The target is a PqqD family protein from Eubacteriales.

Target sequence: MKIKEGYVLRQVASHWVVLPVGSSCADFNGMLSLNDSGVLLFKALEKGSDRDALADILTAEYDVEREQALADVDEFLDVLVKAGCIAE

Starting nanobody, numbered sequentially along the chain: QVQLQESGGGSVQPGGSLTLSCAASGYISSIKVTGWFRQAPGKENEGVAAIHIRFGFMTYADSVKGRFTISRDNAKDTVYLRMNSLKPEDTAIYYCASSTTTGGLDSDADYWGQGTQVTVSS

This is the structural model for those sequences.
Amino acid sequence: MKIKEGYVLRQVASHWVVLPVGSSCADFNGMLSLNDSGVLLFKALEKGSDRDALADILTAEYDVEREQALADVDEFLDVLVKAGCIAE
Amino acid sequence: QVQLQESGGGSVQPGGSLTLSCAASGYISSIKVTGWFRQAPGKENEGVAAIHIRFGFMTYADSVKGRFTISRDNAKDTVYLRMNSLKPEDTAIYYCASSTTTGGLDSDADYWGQGTQVTVSS
Repeated sequence: MKIKEGYVLRQVASHWVVLPVGSSCADFNGMLSLNDSGVLLFKALEKGSDRDALADILTAEYDVEREQALADVDEFLDVLVKAGCIAE
Repeated sequence: QVQLQESGGGSVQPGGSLTLSCAASGYISSIKVTGWFRQAPGKENEGVAAIHIRFGFMTYADSVKGRFTISRDNAKDTVYLRMNSLKPEDTAIYYCASSTTTGGLDSDADYWGQGTQVTVSS
């Protein structure tokens, strides 16, 4: 799984925002803001990643059990898929 | 059990602003997503905006993009909807809703407030 071409992560004031560039924003009609955990996962997806690798990032950086990390990743990916940001 | 209490509704003229609040109490640690729905007379329930607690995602309906802003006060367990540039078509009962699932917020949300009326008319 990978972030589609035409979406970039930019810091605006005190938060991180996913912004469409060019004509990529048909299903992405608002500002998608991320906290620190979301930024870590988004940056991994910019390079290409999978569900297990994303969960590994969360368990390495936070005190969270792997089963909870997988559930958090599923939530993260579901939002991005519904927003139209995910390729493959 | 979670309880949601909306406040801040009222009447304004077109172009006006209101801020709605949704205070959560009870077993709030179970909440994954909080957001706002609205129902205008004779219309189906419409999702307006949502904020995902874990990662901070904010999403908006097309009809409110650029005019409404959802936010959350982490210290107070309160979610806000700042509504600017209000139009007569924004007239509706606004409901706070929360979900304990990771699938996002939809009309099958787990908890609902009682609603607050927003009326936009000259």

Every structure and binding verdict here comes from computation, not measurement.

## Candidate 1

Problem: Is a nanobody with lysine in place of Arg54, valine in place of Phe55 and alanine in place of Gly56 a predicted downgrade from the start?

Solution: Yes, a downgrade, with no reliable pose. In the starting CDR2 loop, Arg54 forms a salt bridge with the target's Asp72 and hydrogen-bonds to Asn35 and Ser37. Phe55 pairs backbones with the target's Asn35 and rests against Ser37, Gly38, Leu41, Asp72 and Phe76. Valine probably underfills that space, while lysine keeps arginine's charge but offers fewer hydrogen bonds.

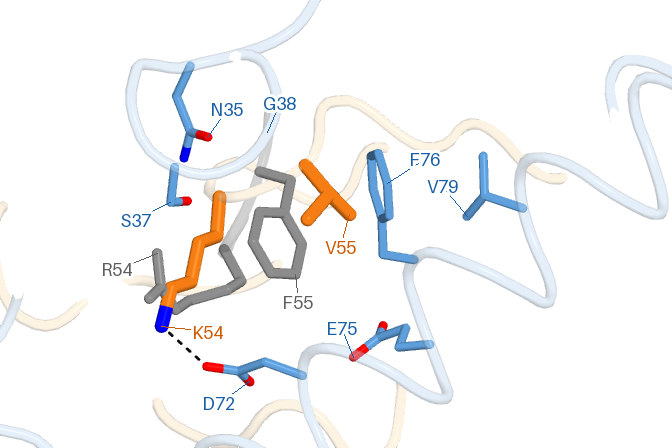
Valine for Phe55 and lysine for Arg54 near Asn35, Asp72 and Phe76, with old side chains gray, new ones orange and target residues blue. Only one of the repeated predictions is pictured each time, with dashes for its possible hydrogen bonds; the text goes by what most predictions agree on, which may be fewer bonds.

## Candidate 2

Problem: What verdict would you expect for aspartate in place of Gly56, leucine in place of Phe57 and tyrosine in place of CDR3's Gly103?

Solution: Unfavourable; predicted binding goes down, and the pose is uncertain. Phe57 covers a hydrophobic patch formed by the target's Leu32, Leu34, Phe76, Val79 and Leu80, which leucine may fit poorly. Both glycines only graze the target, but larger replacements could crowd it.

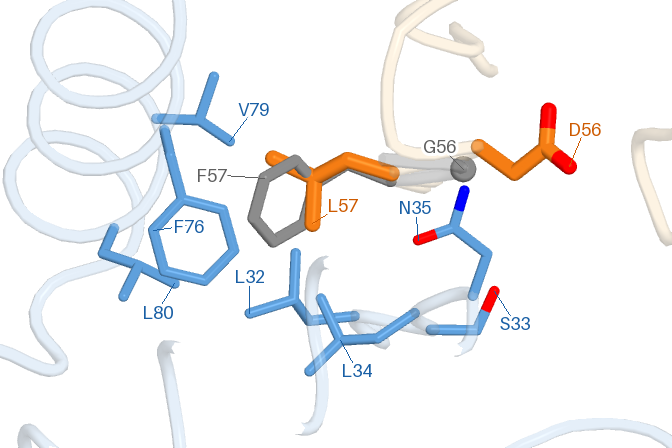
Leucine for Phe57 and aspartate for Gly56, with the target's Leu32, Leu34 and Phe76.

## Candidate 3

Problem: With valine in place of Arg54, isoleucine in place of Phe57 and leucine in place of Met58, is predicted binding stronger or weaker?

Solution: Weaker, and no dependable complex emerges. Valine cannot form a salt bridge with the target's Asp72. The other substitutions stay hydrophobic but alter the shapes meeting the target's Leu34 patch and Ser33, so blame may be shared.

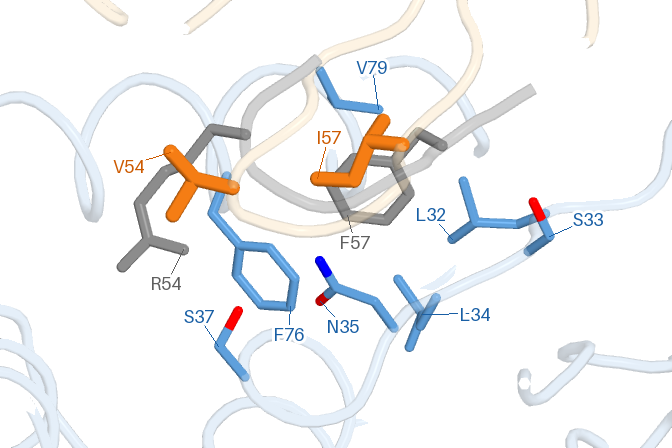
Isoleucine for Phe57 and valine for Arg54, with the target's Leu34, Asn35 and Phe76.

## Candidate 4

Problem: Do valine in place of Phe55, proline in place of Phe57 and glutamate in place of Gly103 make a predicted improvement or regression?

Solution: A regression, without a trustworthy pose. Both rings that touch the target's Phe76 are gone. Proline also lacks an amide hydrogen and may disturb the backbone pairing between position 57 and the target's Ser33.

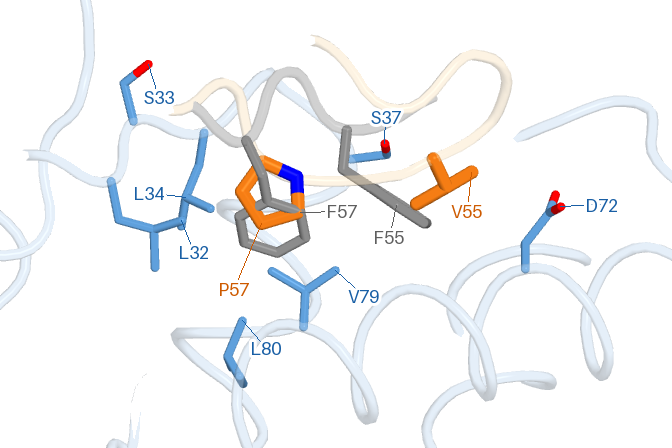
Valine for Phe55 and proline for Phe57, with the target's Ser33, Leu34 and Asp72.

## Candidate 5

Problem: Should we expect a downgrade from alanine in place of Gly56, methionine in place of Phe57 and threonine in place of Met58?

Solution: No, a predicted upgrade, and all three substitutions carry forward. Ala56 now hydrogen-bonds through its backbone to the target's Ser33 and rests on Asn35. Flexible Met57 still covers the target's Leu34, Phe76 and Val79, though it loses Leu32, Leu80 and the backbone pairing with Ser33. Where Met58 merely leaned on the target's Ser33, Thr58 hydrogen-bonds to its side chain and backbone. The new polar contacts plausibly explain the gain.

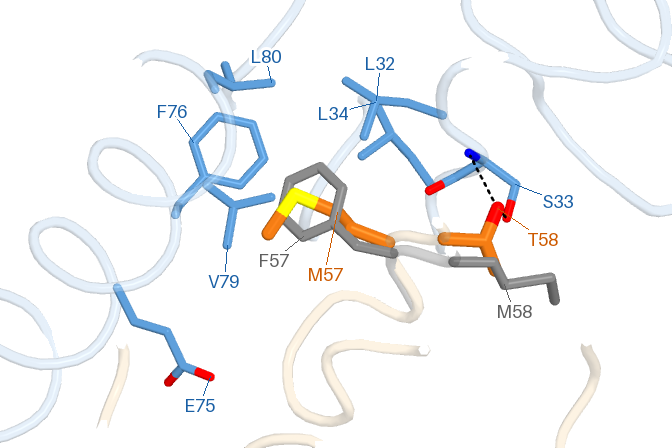
Methionine for Phe57 and threonine for Met58, with the target's Ser33, Leu34 and Phe76.

## Candidate 6

Problem: How should we judge aspartate in place of CDR1's Lys32, lysine in place of Arg54 and leucine in place of Ala56?

Solution: Very unfavourable; predicted binding falls sharply, and the pose is unresolved. Lys32 brushes the target's Glu75, which could repel aspartate. Leucine may be too bulky beside the target's Ser33 and Asn35, and lysine may not reproduce Arg54's hold on Asp72.

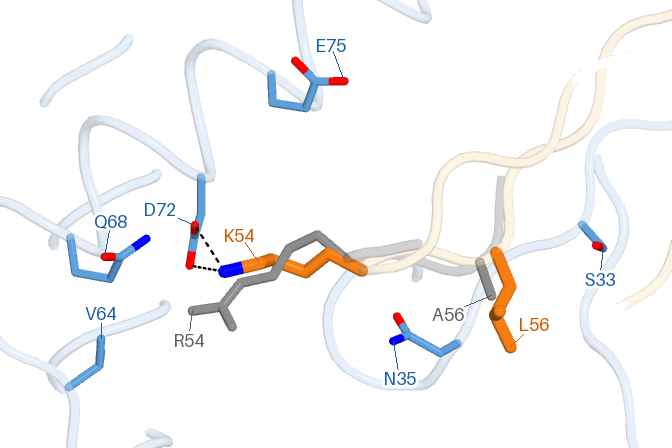
Lysine for Arg54 and leucine for Ala56, with the target's Ser33, Asn35 and Asp72.

## Candidate 7

Problem: Does the prediction come out stronger or weaker with histidine in place of Arg54, glycine in place of Thr59 and alanine in place of Thr102?

Solution: Much weaker, with no convincing placement. Short, mostly neutral histidine is unlikely to keep the salt bridge to the target's Asp72. Alanine offers less than Thr102 to pack against the target's Glu75, and glycine may loosen CDR2.

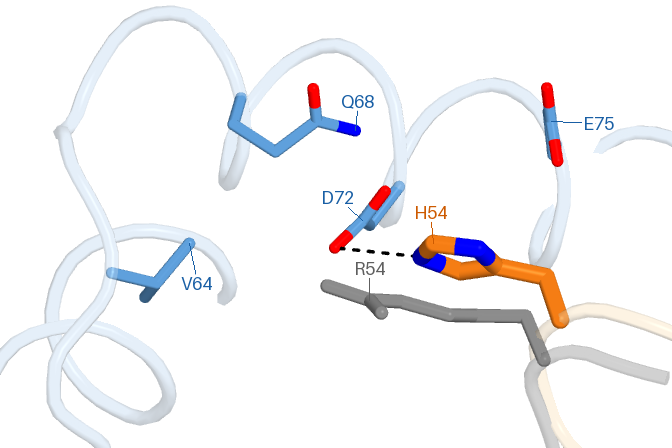
Histidine for Arg54, with the target's Gln68, Asp72 and Glu75.

## Candidate 8

Problem: Would arginine in place of Lys32, leucine in place of Phe55 and arginine in place of Thr102 be an improvement or a regression?

Solution: A large predicted regression, leaving the pose in doubt. Arginines near the target's Glu75 look complementary in charge, but may not fit. Leucine probably cannot match Phe55's broad ring, which here also reaches the target's Leu58.

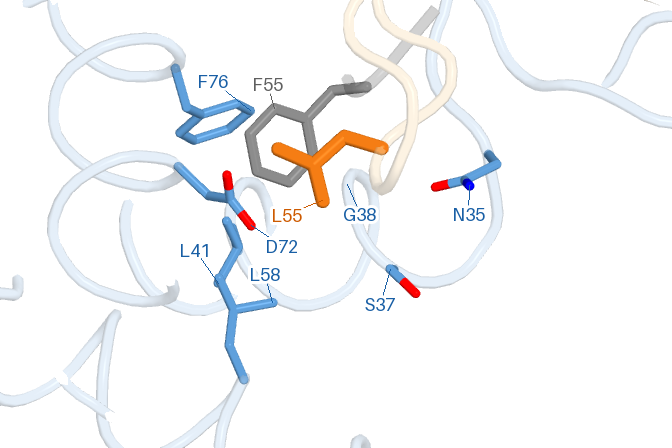
Leucine for Phe55, with the target's Leu41, Leu58 and Phe76.

## Candidate 9

Problem: With isoleucine in place of Val33, tyrosine in place of His52 and lysine in place of Gly103, is the nanobody a downgrade from the best design so far?

Solution: No, a predicted upgrade, and these substitutions are kept. His52 touched the target's Val79, while the larger Tyr52 spans both Glu75 and Val79 on that helix. Position 33 makes no lasting contact before or after, and Lys103 loses glycine's backbone hydrogen bond to the target's Lys82. Tyrosine is the likeliest contributor, though it is not tested alone.

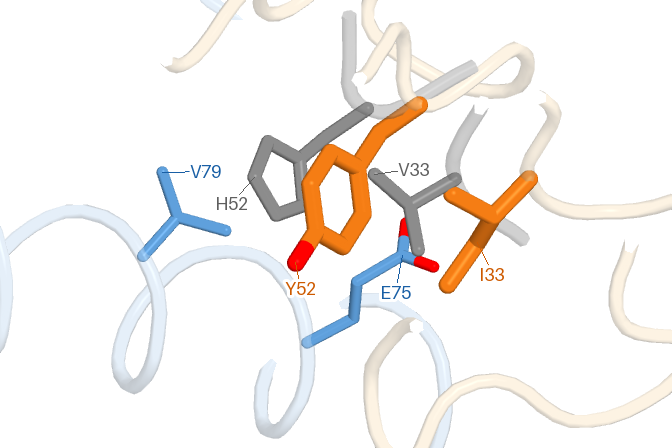
Tyrosine for His52 and isoleucine for Val33, with the target's Glu75 and Val79.

## Candidate 10

Problem: What is the verdict on arginine in place of Tyr52, phenylalanine in place of Met57 and aspartate in place of Ser107?

Solution: Neutral; predicted binding is about flat, so the best design so far stays. Arg52 forms a salt bridge with the target's Glu75 and still touches Val79. Phe57 adds the target's Leu80 to the patch methionine covered, and position 107 remains out of steady contact. Meanwhile, Phe55 loses the target's Leu58 and Tyr60 loses the target's Gly30, perhaps cancelling the gains.

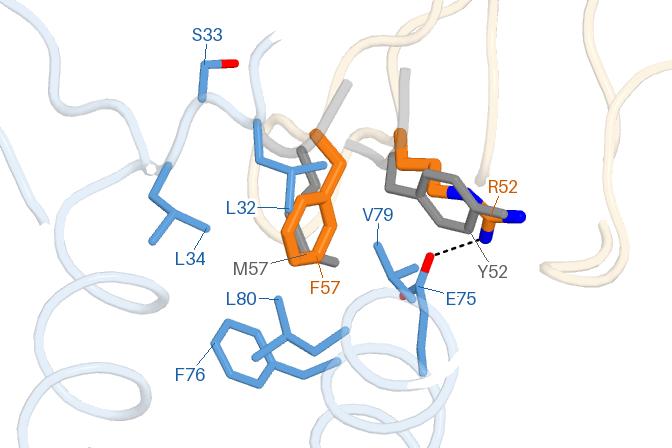
Phenylalanine for Met57 and arginine for Tyr52, with the target's Glu75, Val79 and Leu80.

## Candidate 11

Problem: Which word fits valine in place of Ile53, lysine in place of Phe55 and proline in place of Thr102: stronger or weaker?

Solution: Far weaker in the prediction, with no settled pose. Lysine puts a charge where Phe55 meets the target's hydrophobic Leu41, Leu58 and Phe76, a likely penalty. Ile53 has no steady contact to lose, while proline may reshape CDR3.

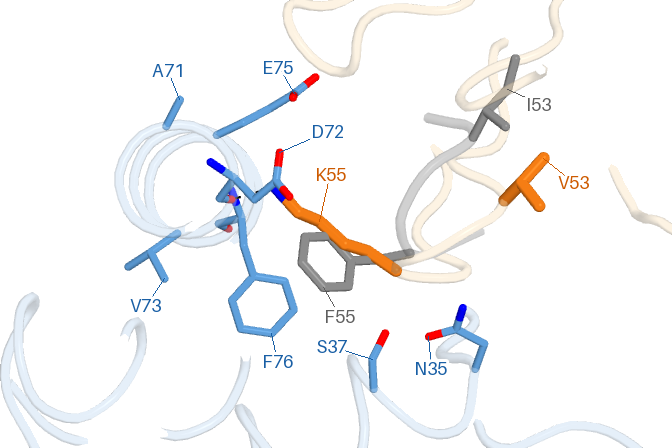
Lysine for Phe55 and valine for Ile53, with the target's Ser37, Asp72 and Phe76.

## Candidate 12

Problem: Is binding expected to improve or regress with isoleucine in place of Tyr52, tyrosine in place of Arg54 and serine in place of Thr58?

Solution: It is predicted to regress badly, and the pose is unreliable. Serine keeps the hydroxyl that Thr58 offers the target's Met31 and Ser33. Losing the charge opposite the target's Asp72 seems more costly, and isoleucine may not span Glu75 and Val79.

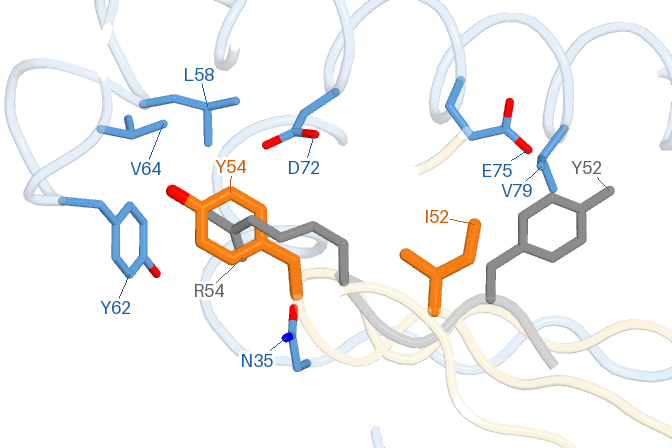
Tyrosine for Arg54 and isoleucine for Tyr52, with the target's Asp72, Glu75 and Val79.

## Candidate 13

Problem: Do asparagine in place of both Tyr52 and Arg54, and leucine in place of Phe55, amount to a downgrade?

Solution: Yes, a steep predicted downgrade, lacking a credible pose. All three side chains shrink, probably withdrawing from the target helix that bears Asp72, Phe76 and Val79. Asparagine can hydrogen-bond but cannot supply a salt bridge.

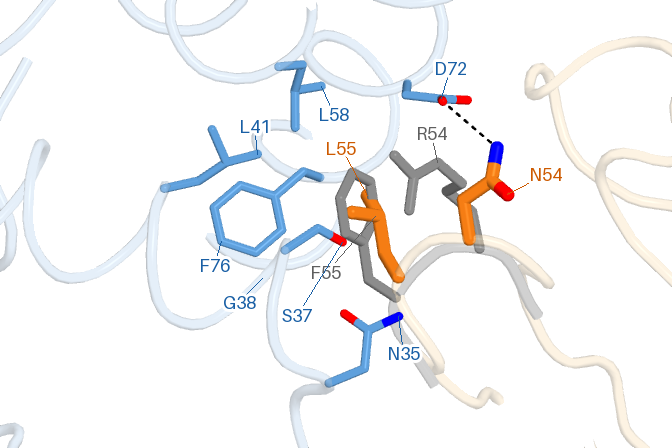
Leucine for Phe55 and asparagine for Arg54, with the target's Ser37, Asp72 and Phe76.

## Candidate 14

Problem: How would you rate proline in place of Tyr52, lysine in place of Arg54 and aspartate in place of Thr59?

Solution: Strongly unfavourable; predicted binding drops, and the complex is poorly defined. Proline removes the ring lying on the target's Glu75 and Val79, and aspartate brings charge near that valine. Lysine again appears in a losing candidate, though never as the only change.

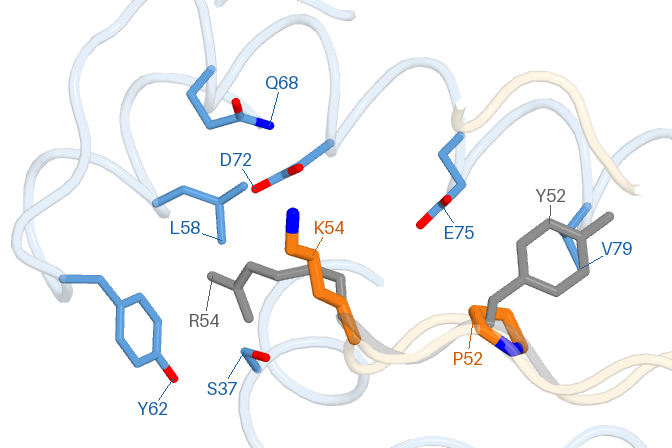
Lysine for Arg54 and proline for Tyr52, laid onto the earlier design's pose, with the target's Asp72, Glu75 and Val79.

## Candidate 15

Problem: Is predicted binding stronger or weaker with histidine in place of both Tyr52 and Arg54, and threonine in place of Ile53?

Solution: Much weaker, without a firm pose. Earlier designs dock with His52, so suspicion falls more on losing Arg54's links to the target's Ser37 and Asp72. Threonine could also unsettle the loop itself.

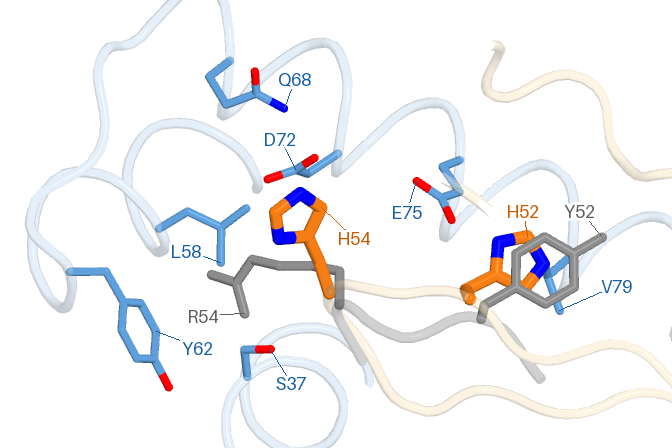
Histidine for both Arg54 and Tyr52, with the target's Ser37, Asp72 and Glu75.

## Candidate 16

Problem: Do tryptophan in place of Tyr52, glutamate in place of Arg54 and alanine in place of Thr102 bring improvement or regression?

Solution: A severe predicted regression, with the placement uncertain. Glutamate likely turns attraction to the target's Asp72 into repulsion. That obscures the effects of the other substitutions, both at positions that touch the target's Glu75.

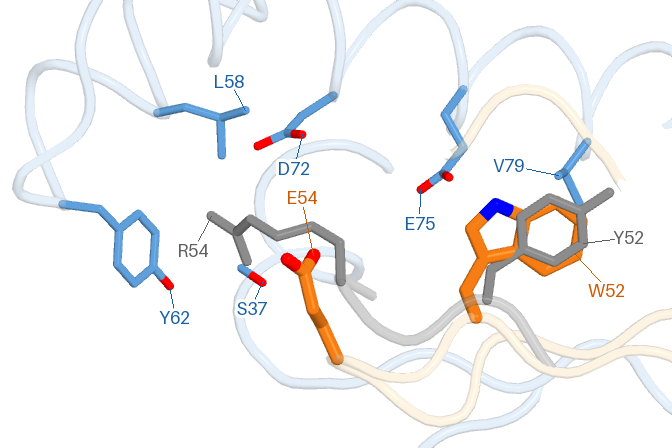
Glutamate for Arg54 and tryptophan for Tyr52, laid onto the earlier design's pose, with the target's Asp72, Glu75 and Val79.

## Candidate 17

Problem: Should methionine in place of Tyr52, serine in place of Ala56 and isoleucine in place of Thr58 count as a downgrade?

Solution: Yes, a large predicted downgrade, with no secure pose even though Arg54 and Phe55 remain. Isoleucine lacks the hydroxyl for Thr58's hydrogen bonds to the target's Met31 and Ser33. Losing Tyr52's ring or adding a polar group at position 56 may also matter.

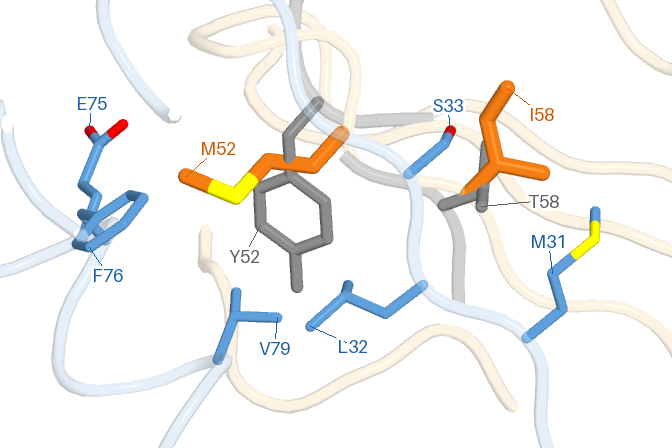
Methionine for Tyr52 and isoleucine for Thr58, with the target's Met31, Ser33 and Val79.

## Candidate 18

Problem: What verdict would you give threonine in place of both Ile28 and Ser99, and glutamine in place of Thr102?

Solution: Very favourable; predicted binding rises greatly, and the substitutions are kept. Thr102 only rested on the target's Glu75. The longer Gln102 keeps that contact, adds the target's Ala71 and hydrogen-bonds to Gln68 and Asp72, as suits an amide that both donates and accepts. Positions 28 and 99 have no steady target contact before or after, so glutamine is the probable source, although indirect effects remain possible.

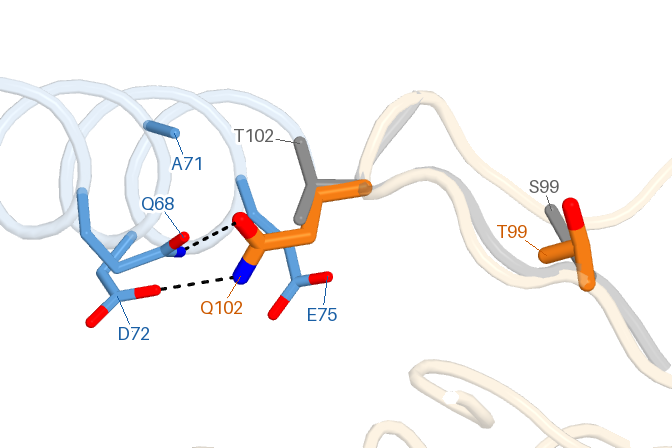
Glutamine for Thr102 and threonine for Ser99, with the target's Gln68, Ala71, Asp72 and Glu75.

## What the predictions favor

Candidate 18 is the best overall, with a confidently modelled interface and far better predicted binding than the start.

Final sequence: QVQLQESGGGSVQPGGSLTLSCAASGYTSSIKITGWFRQAPGKENEGVAAIYIRFAMTTYADSVKGRFTISRDNAKDTVYLRMNSLKPEDTAIYYCASTTTQKGLDSDADYWGQGTQVTVSS

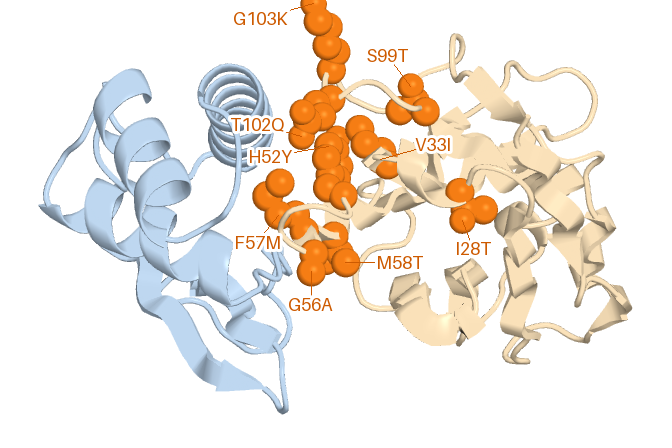
The final complex, with the target pale blue, the binder pale orange and side chains that differ from the start as orange spheres.

CDR2 carries most of the interface. The predictions favor arginine at binder position 54, against the target's Asp72 and Ser37, and phenylalanine at 55, against its Leu41, Leu58 and Phe76. Every candidate replacing either fares worse, though always with other substitutions present.

Around that core, they favor tyrosine or perhaps arginine at 52, facing the target's Glu75 and Val79, and methionine or phenylalanine at 57, covering its hydrophobic patch. A small alanine at 56 and threonine's hydroxyl at 58 suit the target's loop around Ser33. In CDR3, glutamine at 102 extends the hydrogen bonding to the target's Gln68 and Asp72.

The changes to avoid, as far as these grouped substitutions show, are replacing Arg54 even with lysine, shrinking or charging position 55, going larger than alanine at 56, putting proline or a branched aliphatic side chain at 57, and removing the hydroxyl at 58.